# Nanobody mutations at the strand surface of a DUF4440 protein

The surface this nanobody covers is a set of beta strands and adjoining loops, where hydrophobic side chains lie among several aspartates. It belongs to a DUF4440 domain-containing protein from Methanobrevibacter.

Target sequence: MSDVEILSKRTFGGAEKEVLDSFVEYQQALIDKNEDKLNELMADDYILTHMSGKKQTKAQFIEEVMNGTLNYFKSEIHDPNILFDDDENATFISDVTLTARVYGASGAWTIDTVMDFKKINGKWIIGKWDT

Starting nanobody: EVQLVESGGGLVQPGGSLTLSCAASGFTISNYFMAWYRQAPGKKRELVAGITRRSTTHYMDSVKGRFTISRDNAKNSVYLQMNSLRAEDTAVYYCARLLSQNSGRGGNNHWGQGTLVTVSS

The predicted pose of the binder on its target:
């Protein structure tokens, strides 16, 4: 049983499905606290910018997932769209509802998710890349 | 402060055309993904068209070939040309600035207040 659900009426194929599958793997890795998978799916120069403007490096973010400061239980991906700049650069756009306990607060939050992906060695990687 | 002001909405007959405009202030549009969304009564807001930082365009299937997104960096404005309008295109149209979570920039996605397009025979 998957803790990550795609809630959309359309079907996805080709490169769209590849990017979506990588995002699903990323969400599942967060829920599973799968450090190895997170390291595979996130570029080493990844920086997460919070809504407040605070920044976390890849290492800082993964540490907080692994120590339970960021604790994710379920991810609902609503009507995702994948916009391609070219064959190797894409942007994932979706309203994502996360069920989580983060910094001691439990709840479900819907986040207007916009996330850049770059294709490296046949794999779509979450990363800061060319603007 | 970030502001997006849509204009150009109105009443139009099926088959007609409208041009929507989005005037942006507080930021430079060429550094962001810009998009048009729409929301019909009783429905979720949906992405209609997007233009990437590299000026690559994207359209939902139902509007492809009929709608064109563009931008004018000198005027800091985004446009949606809507041709061959249909009743199902009736909605409030919103201009949006999209900010990637992994871009290294702070802030949130931002939507304007919207402009109403009514397609009625």
């Amino acid at each position: 049983m998957s803790d990550v659900e795609i809630l959309s009426k359309r079907t996805f194929g080709g490169a769209e499905k590849e990017v979506l599958d990588s995002f699903v793997e990323y969400q599942q890795a967060l829920i599973d606290k799968n450090e190895d998978k997170l390291n595979e799916l996130m570029a080493d120069d990844y920086i997460l910018t919070h809504m407040s403007g605070k920044k976390q490096t890849k290492a800082q973010f993964i540490e907080e997932v692994m120590n339970g400061t960021l604790n994710y239980f379920k991810s609902e991906i609503h009507d995702p769209n994948i916009l391609f700049d070219d064959d190797e650069n894409a942007t994932f756009i979706s309203d994502v509802t996360l069920t989580a306990r983060v910094y001691g607060a439990s709840g479900a939050w819907t986040i207007d998710t916009v996330m850049d992906f770059k294709k490296i060695n046949g794999k779509w990687i979450i990363g800061k890349w060319d603007t | 402060e970030v502001q997006l002001v849509e204009s150009g909405g109105g009443l139009v007959q099926p088959g007609g055309s409208l041009t929507l405009s989005c005037a942006a202030s507080g930021f430079t549009i060429s550094n962001y993904f810009m998009a048009w969304y729409r929301q019909a009564p009783g429905k979720k807001r949906e992405l209609v068209a997007g233009i990437t930082r590299r000026s690559t365009t994207h359209y939902m299937d139902s509007v492809k070939g009929r709608f064109t997104i563009s931008r004018d960096n000198a005027k800091n404005s985004v446009y949606l040309q809507m041709n061959s309008l249909r009743a199902e295109d009736t909605a409030v149209y919103y201009c949006a600035r999209l900010l990637s979570q992994n871009s290294g920039r702070g802030g949130n996605n931002h939507w304007g207040q919207g402009t109403l397009v009514t397609v009625s025979s």

All structures and outcomes here come from calculation, with nothing measured at the bench. Residues are numbered sequentially along each chain, without an antibody numbering scheme.

At the start, the nanobody's CDR1 loop rests on target T91, CDR2 gathers around target D85, and CDR3 runs along the target strand from D112 to D116. Each round mutates the template, meaning the best nanobody so far, and is judged against it.

1. What does L99I, a swap between isomers in CDR3, do? Predicted binding is improved, and the mutation enters the template. Leucine and isoleucine both only graze target V114. Next door, binder S100 gains packing against V114 and loses its hydrogen bond to the backbone of target D116, while binder K44 loses a salt bridge to target D79. Isoleucine branches closer to the backbone and may alter how the loop sits, but the contacts do not clearly explain the gain.

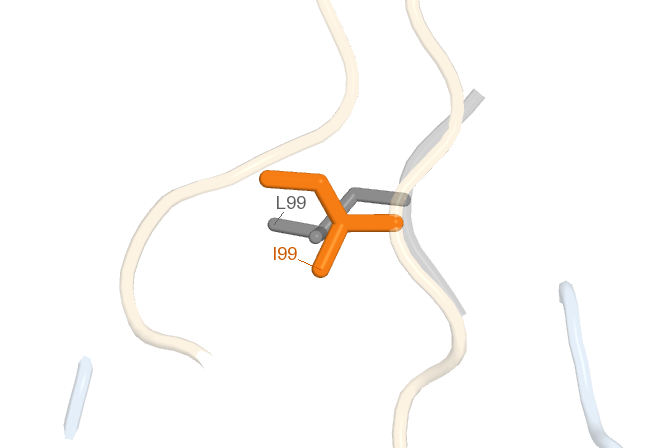
L99I, with the old side chain in gray and the new one in orange; target residues, blue in close-ups, are too distant to be drawn here. The close-ups each come from a single predicted structure, whose polar contacts are dashed; the description keeps to bonds found in a majority of the models.

2. How does S100F, the next position along, fare? It is strongly disfavored by the calculation. The serine lies against target V114 and D116 and hydrogen bonds to the aspartate. With phenylalanine, the nanobody cannot be placed reliably on the target, so there are no new contacts to read. The ring lacks a hydroxyl and is probably too large for the space.

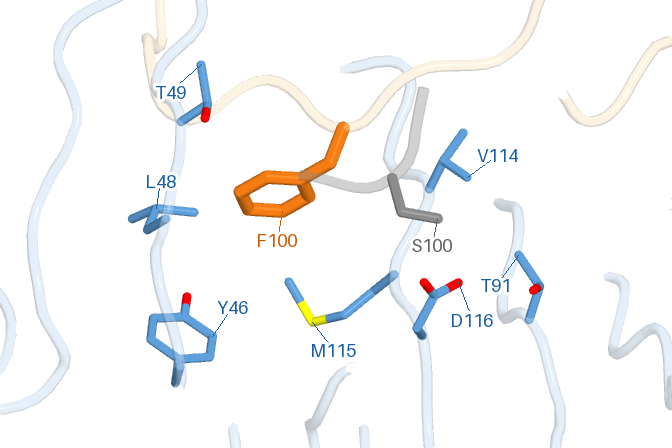
S100F, overlaid on the earlier design's pose, with target T91, V114, M115 and D116.

3. What comes of T56N in CDR2? Predicted binding is essentially unchanged, so the template keeps threonine. Both side chains rest against target D85 and hydrogen bond to it. Asparagine also bonds to that residue's backbone, which seems to add little where the aspartate is already engaged.

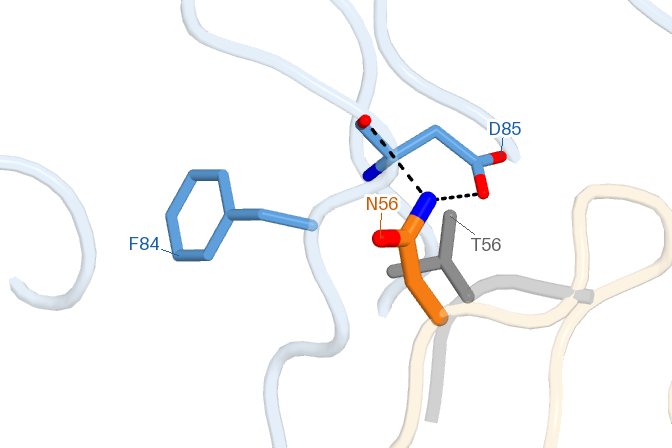
T56N beside target F84 and D85.

4. What happens with N102D/S103T in CDR3? Predicted binding is sharply reduced. Binder N102 nestles against target Y46, D116 and I126 and hydrogen bonds to the D116 backbone, whereas the aspartate meets target L48 in a shifted pose. Binder position 103 makes only glancing contacts before and after, and binder Q101 loses its backbone bond to target T49. Repulsion between the new aspartate and target D116 is plausible, though the mutations are not tested separately.

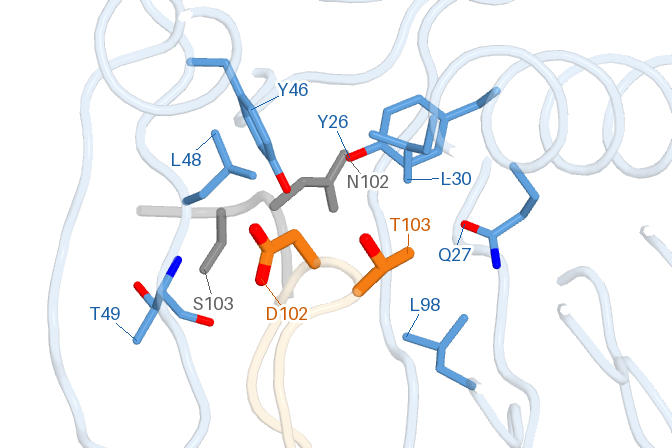
N102D/S103T, with the old binder overlaid on the new pose, near target Y46, L48 and T49.

5. How is Q101T/G104I, in the same loop, received? The calculation disfavors it by a wide margin. Binder Q101 pairs backbone to backbone with target T49 and V114, much as a strand does in a sheet, while threonine only brushes them. Binder position 104 trades a backbone hydrogen bond with target K55 for packing against target L98, V102, W109 and I111, and the pose moves. The new hydrophobic contact apparently cannot offset the lost pairing, and either mutation could be responsible.

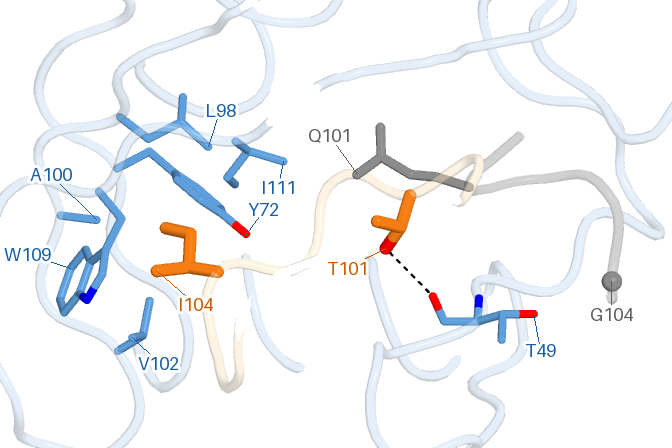
Q101T/G104I with target T49, L98, V102, W109 and I111.

6. Does H58Y, a larger ring in CDR2, make a difference? The calculation has no real preference, and histidine stays. Tyrosine keeps the contact with target L83 but gives up the packing and backbone hydrogen bond at target F84. As the pose adjusts, binder R53 gains a bond to the backbone of target W129, while binder R54 loses its salt bridge to target D86. Such gains and losses may cancel.

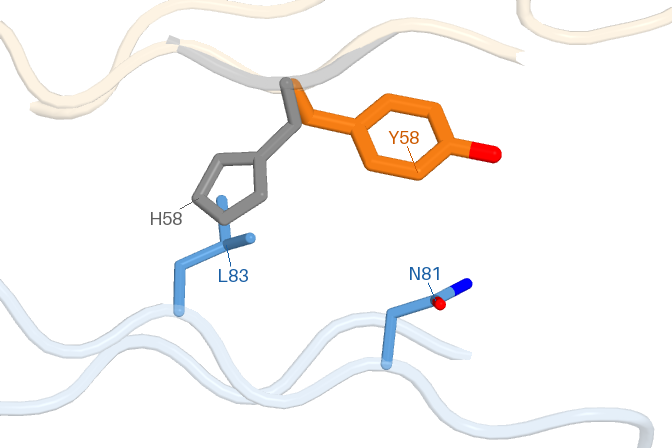
H58Y, with the old binder overlaid on the new pose, beside target N81 and L83.

7. What about N102Q/R105Y in CDR3? A large reduction in predicted binding follows. In a shifted pose, glutamine leaves the asparagine's site by target Y46 and D116, lying against target F23, T113 and M115 and bonding to Q27. The backbone bonds from binder R105 to target T49 and K55 vanish, and tyrosine merely skims target M51. The longer amide may fit the original site poorly, but its effect cannot be separated from the tyrosine's.

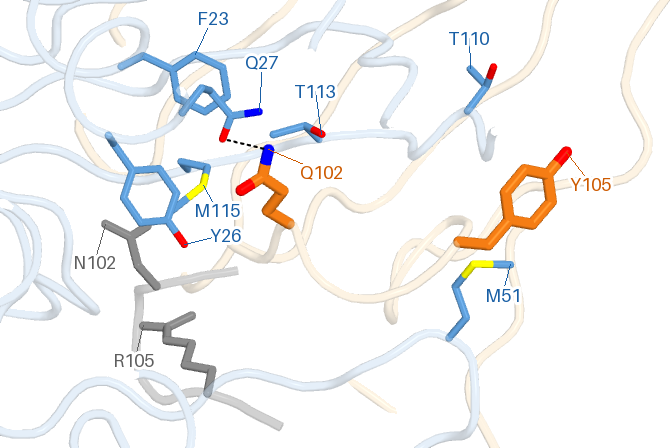
N102Q/R105Y, with the old binder overlaid on the new pose, among target F23, Q27, M51, T113 and M115.

8. What does a positive charge in CDR2, T56R, bring? It leaves predicted binding about where it was, and is not kept. Arginine still leans on target D85, but loses threonine's hydrogen bond and forms no salt bridge in its place. Elsewhere, binder L98 picks up target I93. Placing opposite charges near each other does not guarantee that they pair.

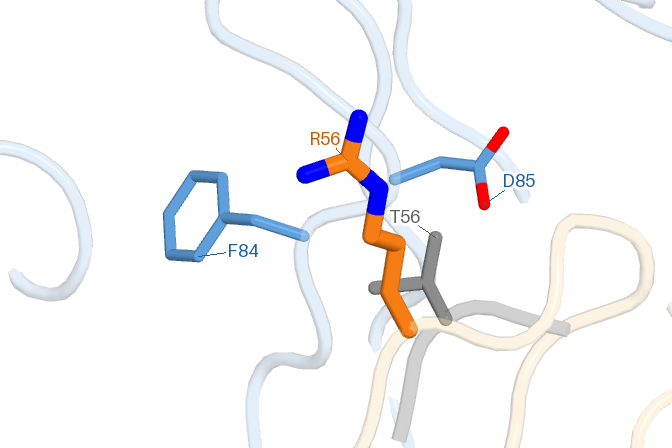
T56R beside target F84 and D85.

9. How does L98G, which removes a CDR3 side chain, turn out? It is disfavored by the calculation. Leucine sits against target V114, glycine hardly reaches it, and the nanobody takes a different pose. Lost hydrophobic contact and a more flexible backbone could both contribute.

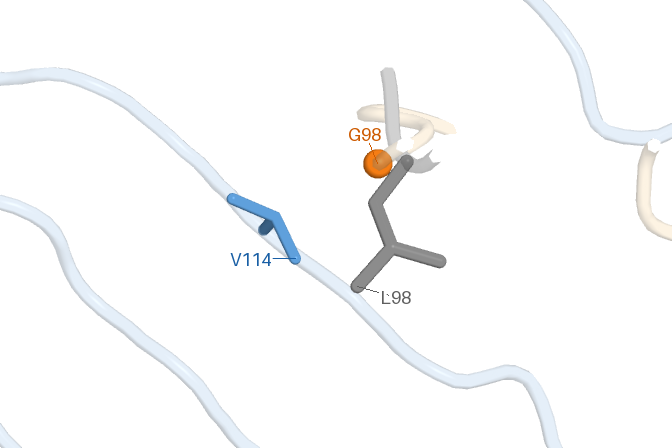
L98G, with the old binder overlaid on the new pose, near target V114.

10. What follows from Q101N, a shorter amide in CDR3? Predicted binding is greatly reduced. Glutamine's backbone pairing with target T49 and V114 disappears, along with its packing on target T113, leaving asparagine in faint contact with V114. The pose shifts, and binder S100 and N102 lose contacts too. This suggests that the side chain needs enough reach to hold the surrounding backbone in place.

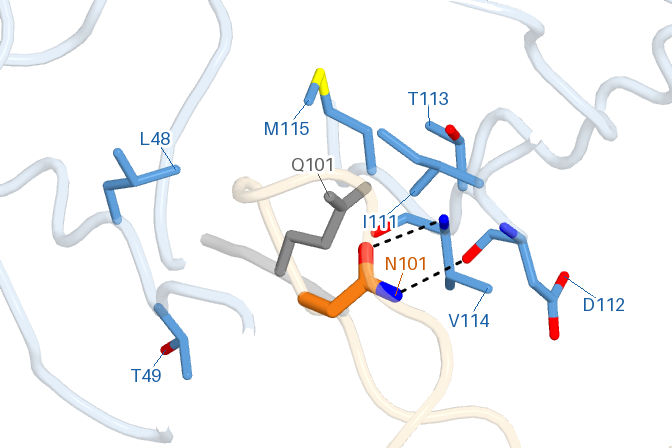
Q101N with target T49, T113, V114 and M115.

11. Where does G106D, a negative charge further along CDR3, lead? The calculation favors it, and it joins I99 in the template. Glycine scarcely contacts target K55, whereas aspartate forms a salt bridge with it. The likely benefit is a charge pair added at a little-used position without disturbing the other contacts.

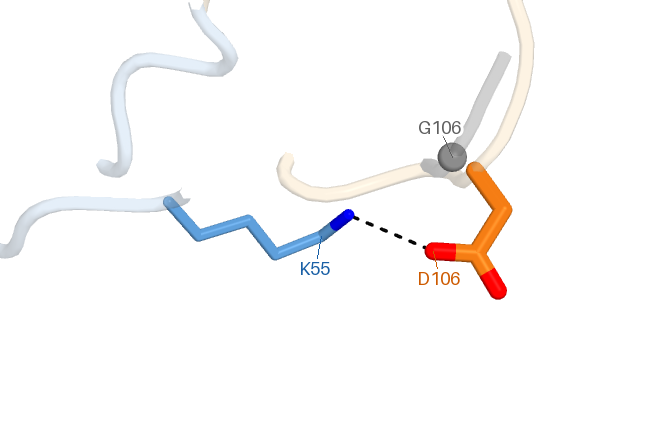
G106D beside target K55.

12. What is the effect of F33N/I99V, spanning CDR1 and CDR3? Predicted binding is improved, and both mutations are carried forward. The phenylalanine's packing against target L83, T91 and I93 gives way to a hydrogen bond from asparagine to T91. Valine, like isoleucine, only grazes target V114. Binder R53 gains a salt bridge to target D116 and contact with target W129, and binder L98 reaches target I93. Smaller side chains may let these neighbors settle in, though neither mutation can take the credit alone.

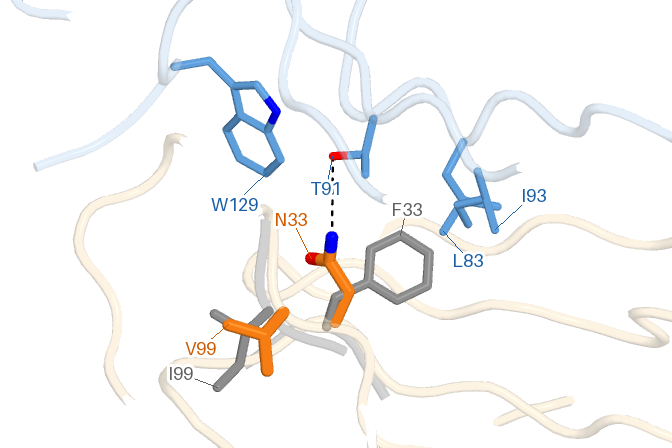
F33N/I99V with target L83, T91, I93 and W129.

13. How does H58Y/S100M, in CDR2 and CDR3, compare? It is heavily disfavored by the calculation. In the template, H58 touches target L83 and S100 hydrogen bonds to target D116, but the variant yields no trustworthy pose. H58Y alone is neutral on an earlier template, so suspicion falls on methionine, which, like phenylalanine, is bulky and has no hydroxyl.

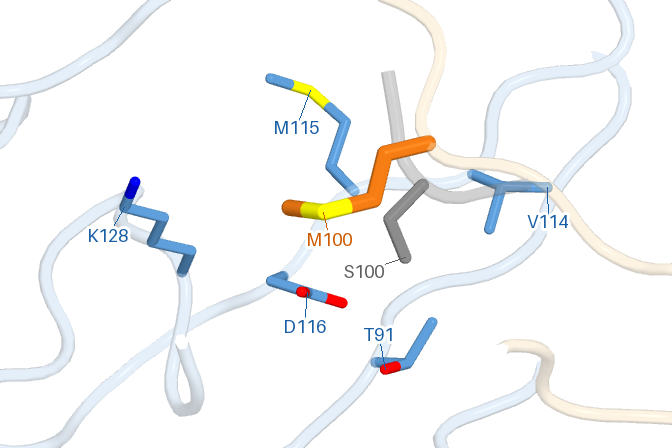
S100M, overlaid on the earlier design's pose, with target T91, V114, D116 and K128.

14. And T52L/S100T, in the same two loops? Predicted binding is reduced substantially. Leucine lies against target L83 and D85 but cannot make the hydrogen bond that binder T52 gives to D85. Binder T100 keeps the bond to target D116, while its packing moves to target M115. The pose shifts, and binder R53 and R54 lose their salt bridges to target D130 and D85, respectively. A greasy group beside an aspartate, an extra methyl at binder position 100, or both may be the cause.

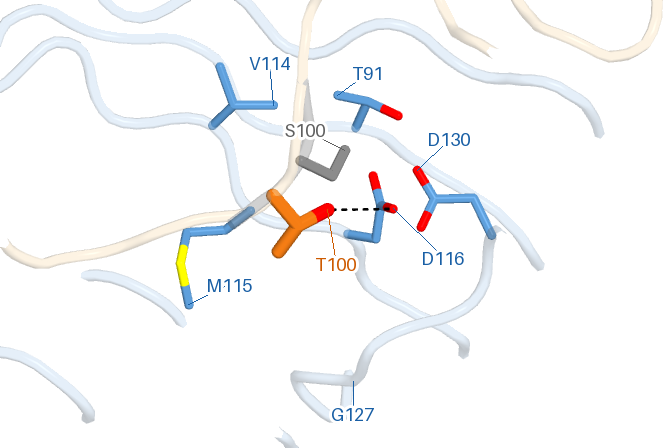
S100T with target V114, M115, D116 and D130.

15. What does N102G do in CDR3? The calculation disfavors it. Glycine makes a backbone-to-backbone bond with target I47, but gives up asparagine's packing on target Y46 and D116 and its bond to the D116 backbone. Binder R53 also loses its hold on target D116 and W129. The asparagine side chain appears to provide anchoring that the new bond does not replace.

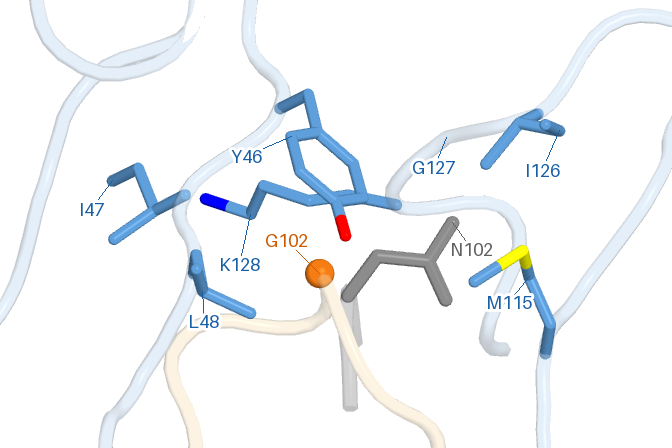
N102G with target Y46, I47, L48 and I126.

16. How does Q101M/N109R in CDR3 play out? Predicted binding is about the same, so the template stands. Methionine preserves the backbone pairing with target T49 and V114 and lies against target T113 and M115, which suggests that length matters more here than the amide. Binder N109 bonds to the backbone of target D112, while arginine forms salt bridges with target D95 and D112 and contacts target I93. Losses elsewhere may offset these, including the links from binder R53 to target D130 and from binder T56 to target D85.

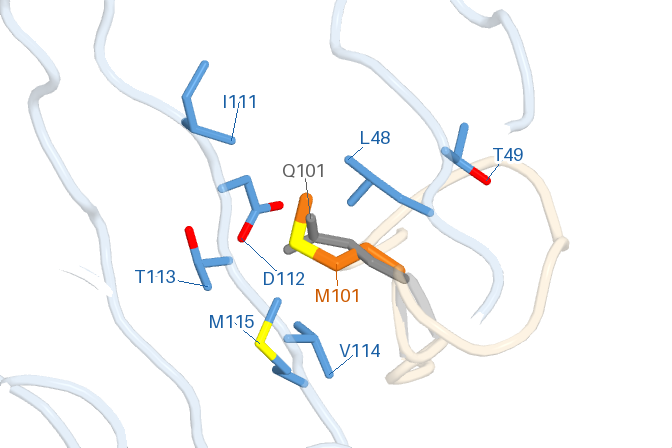
Q101M with target T49, T113, V114 and M115.

The best design overall is the template from round 12. It differs from the start by F33N/L99V/G106D, and its predicted binding is greatly improved, with a confidently modelled interface.

Final nanobody: EVQLVESGGGLVQPGGSLTLSCAASGFTISNYNMAWYRQAPGKKRELVAGITRRSTTHYMDSVKGRFTISRDNAKNSVYLQMNSLRAEDTAVYYCARLVSQNSGRDGNNHWGQGTLVTVSS

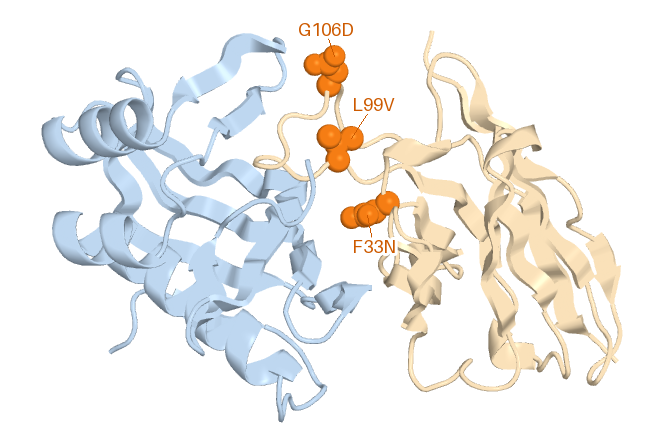
The whole final complex, with the target in pale blue, the binder in pale orange and the side chains of F33N/L99V/G106D as orange spheres.

What the predictions favor above all is a CDR3 seated along the target's strands. Binder position 101 needs a long, unbranched side chain that preserves backbone pairing with target T49 and V114: glutamine serves, and methionine is tolerated alongside N109R. On either side, the preferred binder residues are a small serine at 100, bonded to target D116, and asparagine at 102, against target Y46 and D116. Binder L98 supplies hydrophobic contact with target I93 and V114.

Around that core, the predictions favor an aspartate at binder 106 facing target K55, and asparagine at binder 33 together with valine at 99. In CDR2, the best design keeps T52 and T56 hydrogen bonded to target D85 and pairs R53 and R54 with target aspartates, with some latitude at binder positions 56 and 58. The changes to avoid in the binder are bulk at 100, a shorter side chain at 101, replacement of N102, and glycine at 98. In these calculations, new contacts do not make up for unseating the central stretch of CDR3.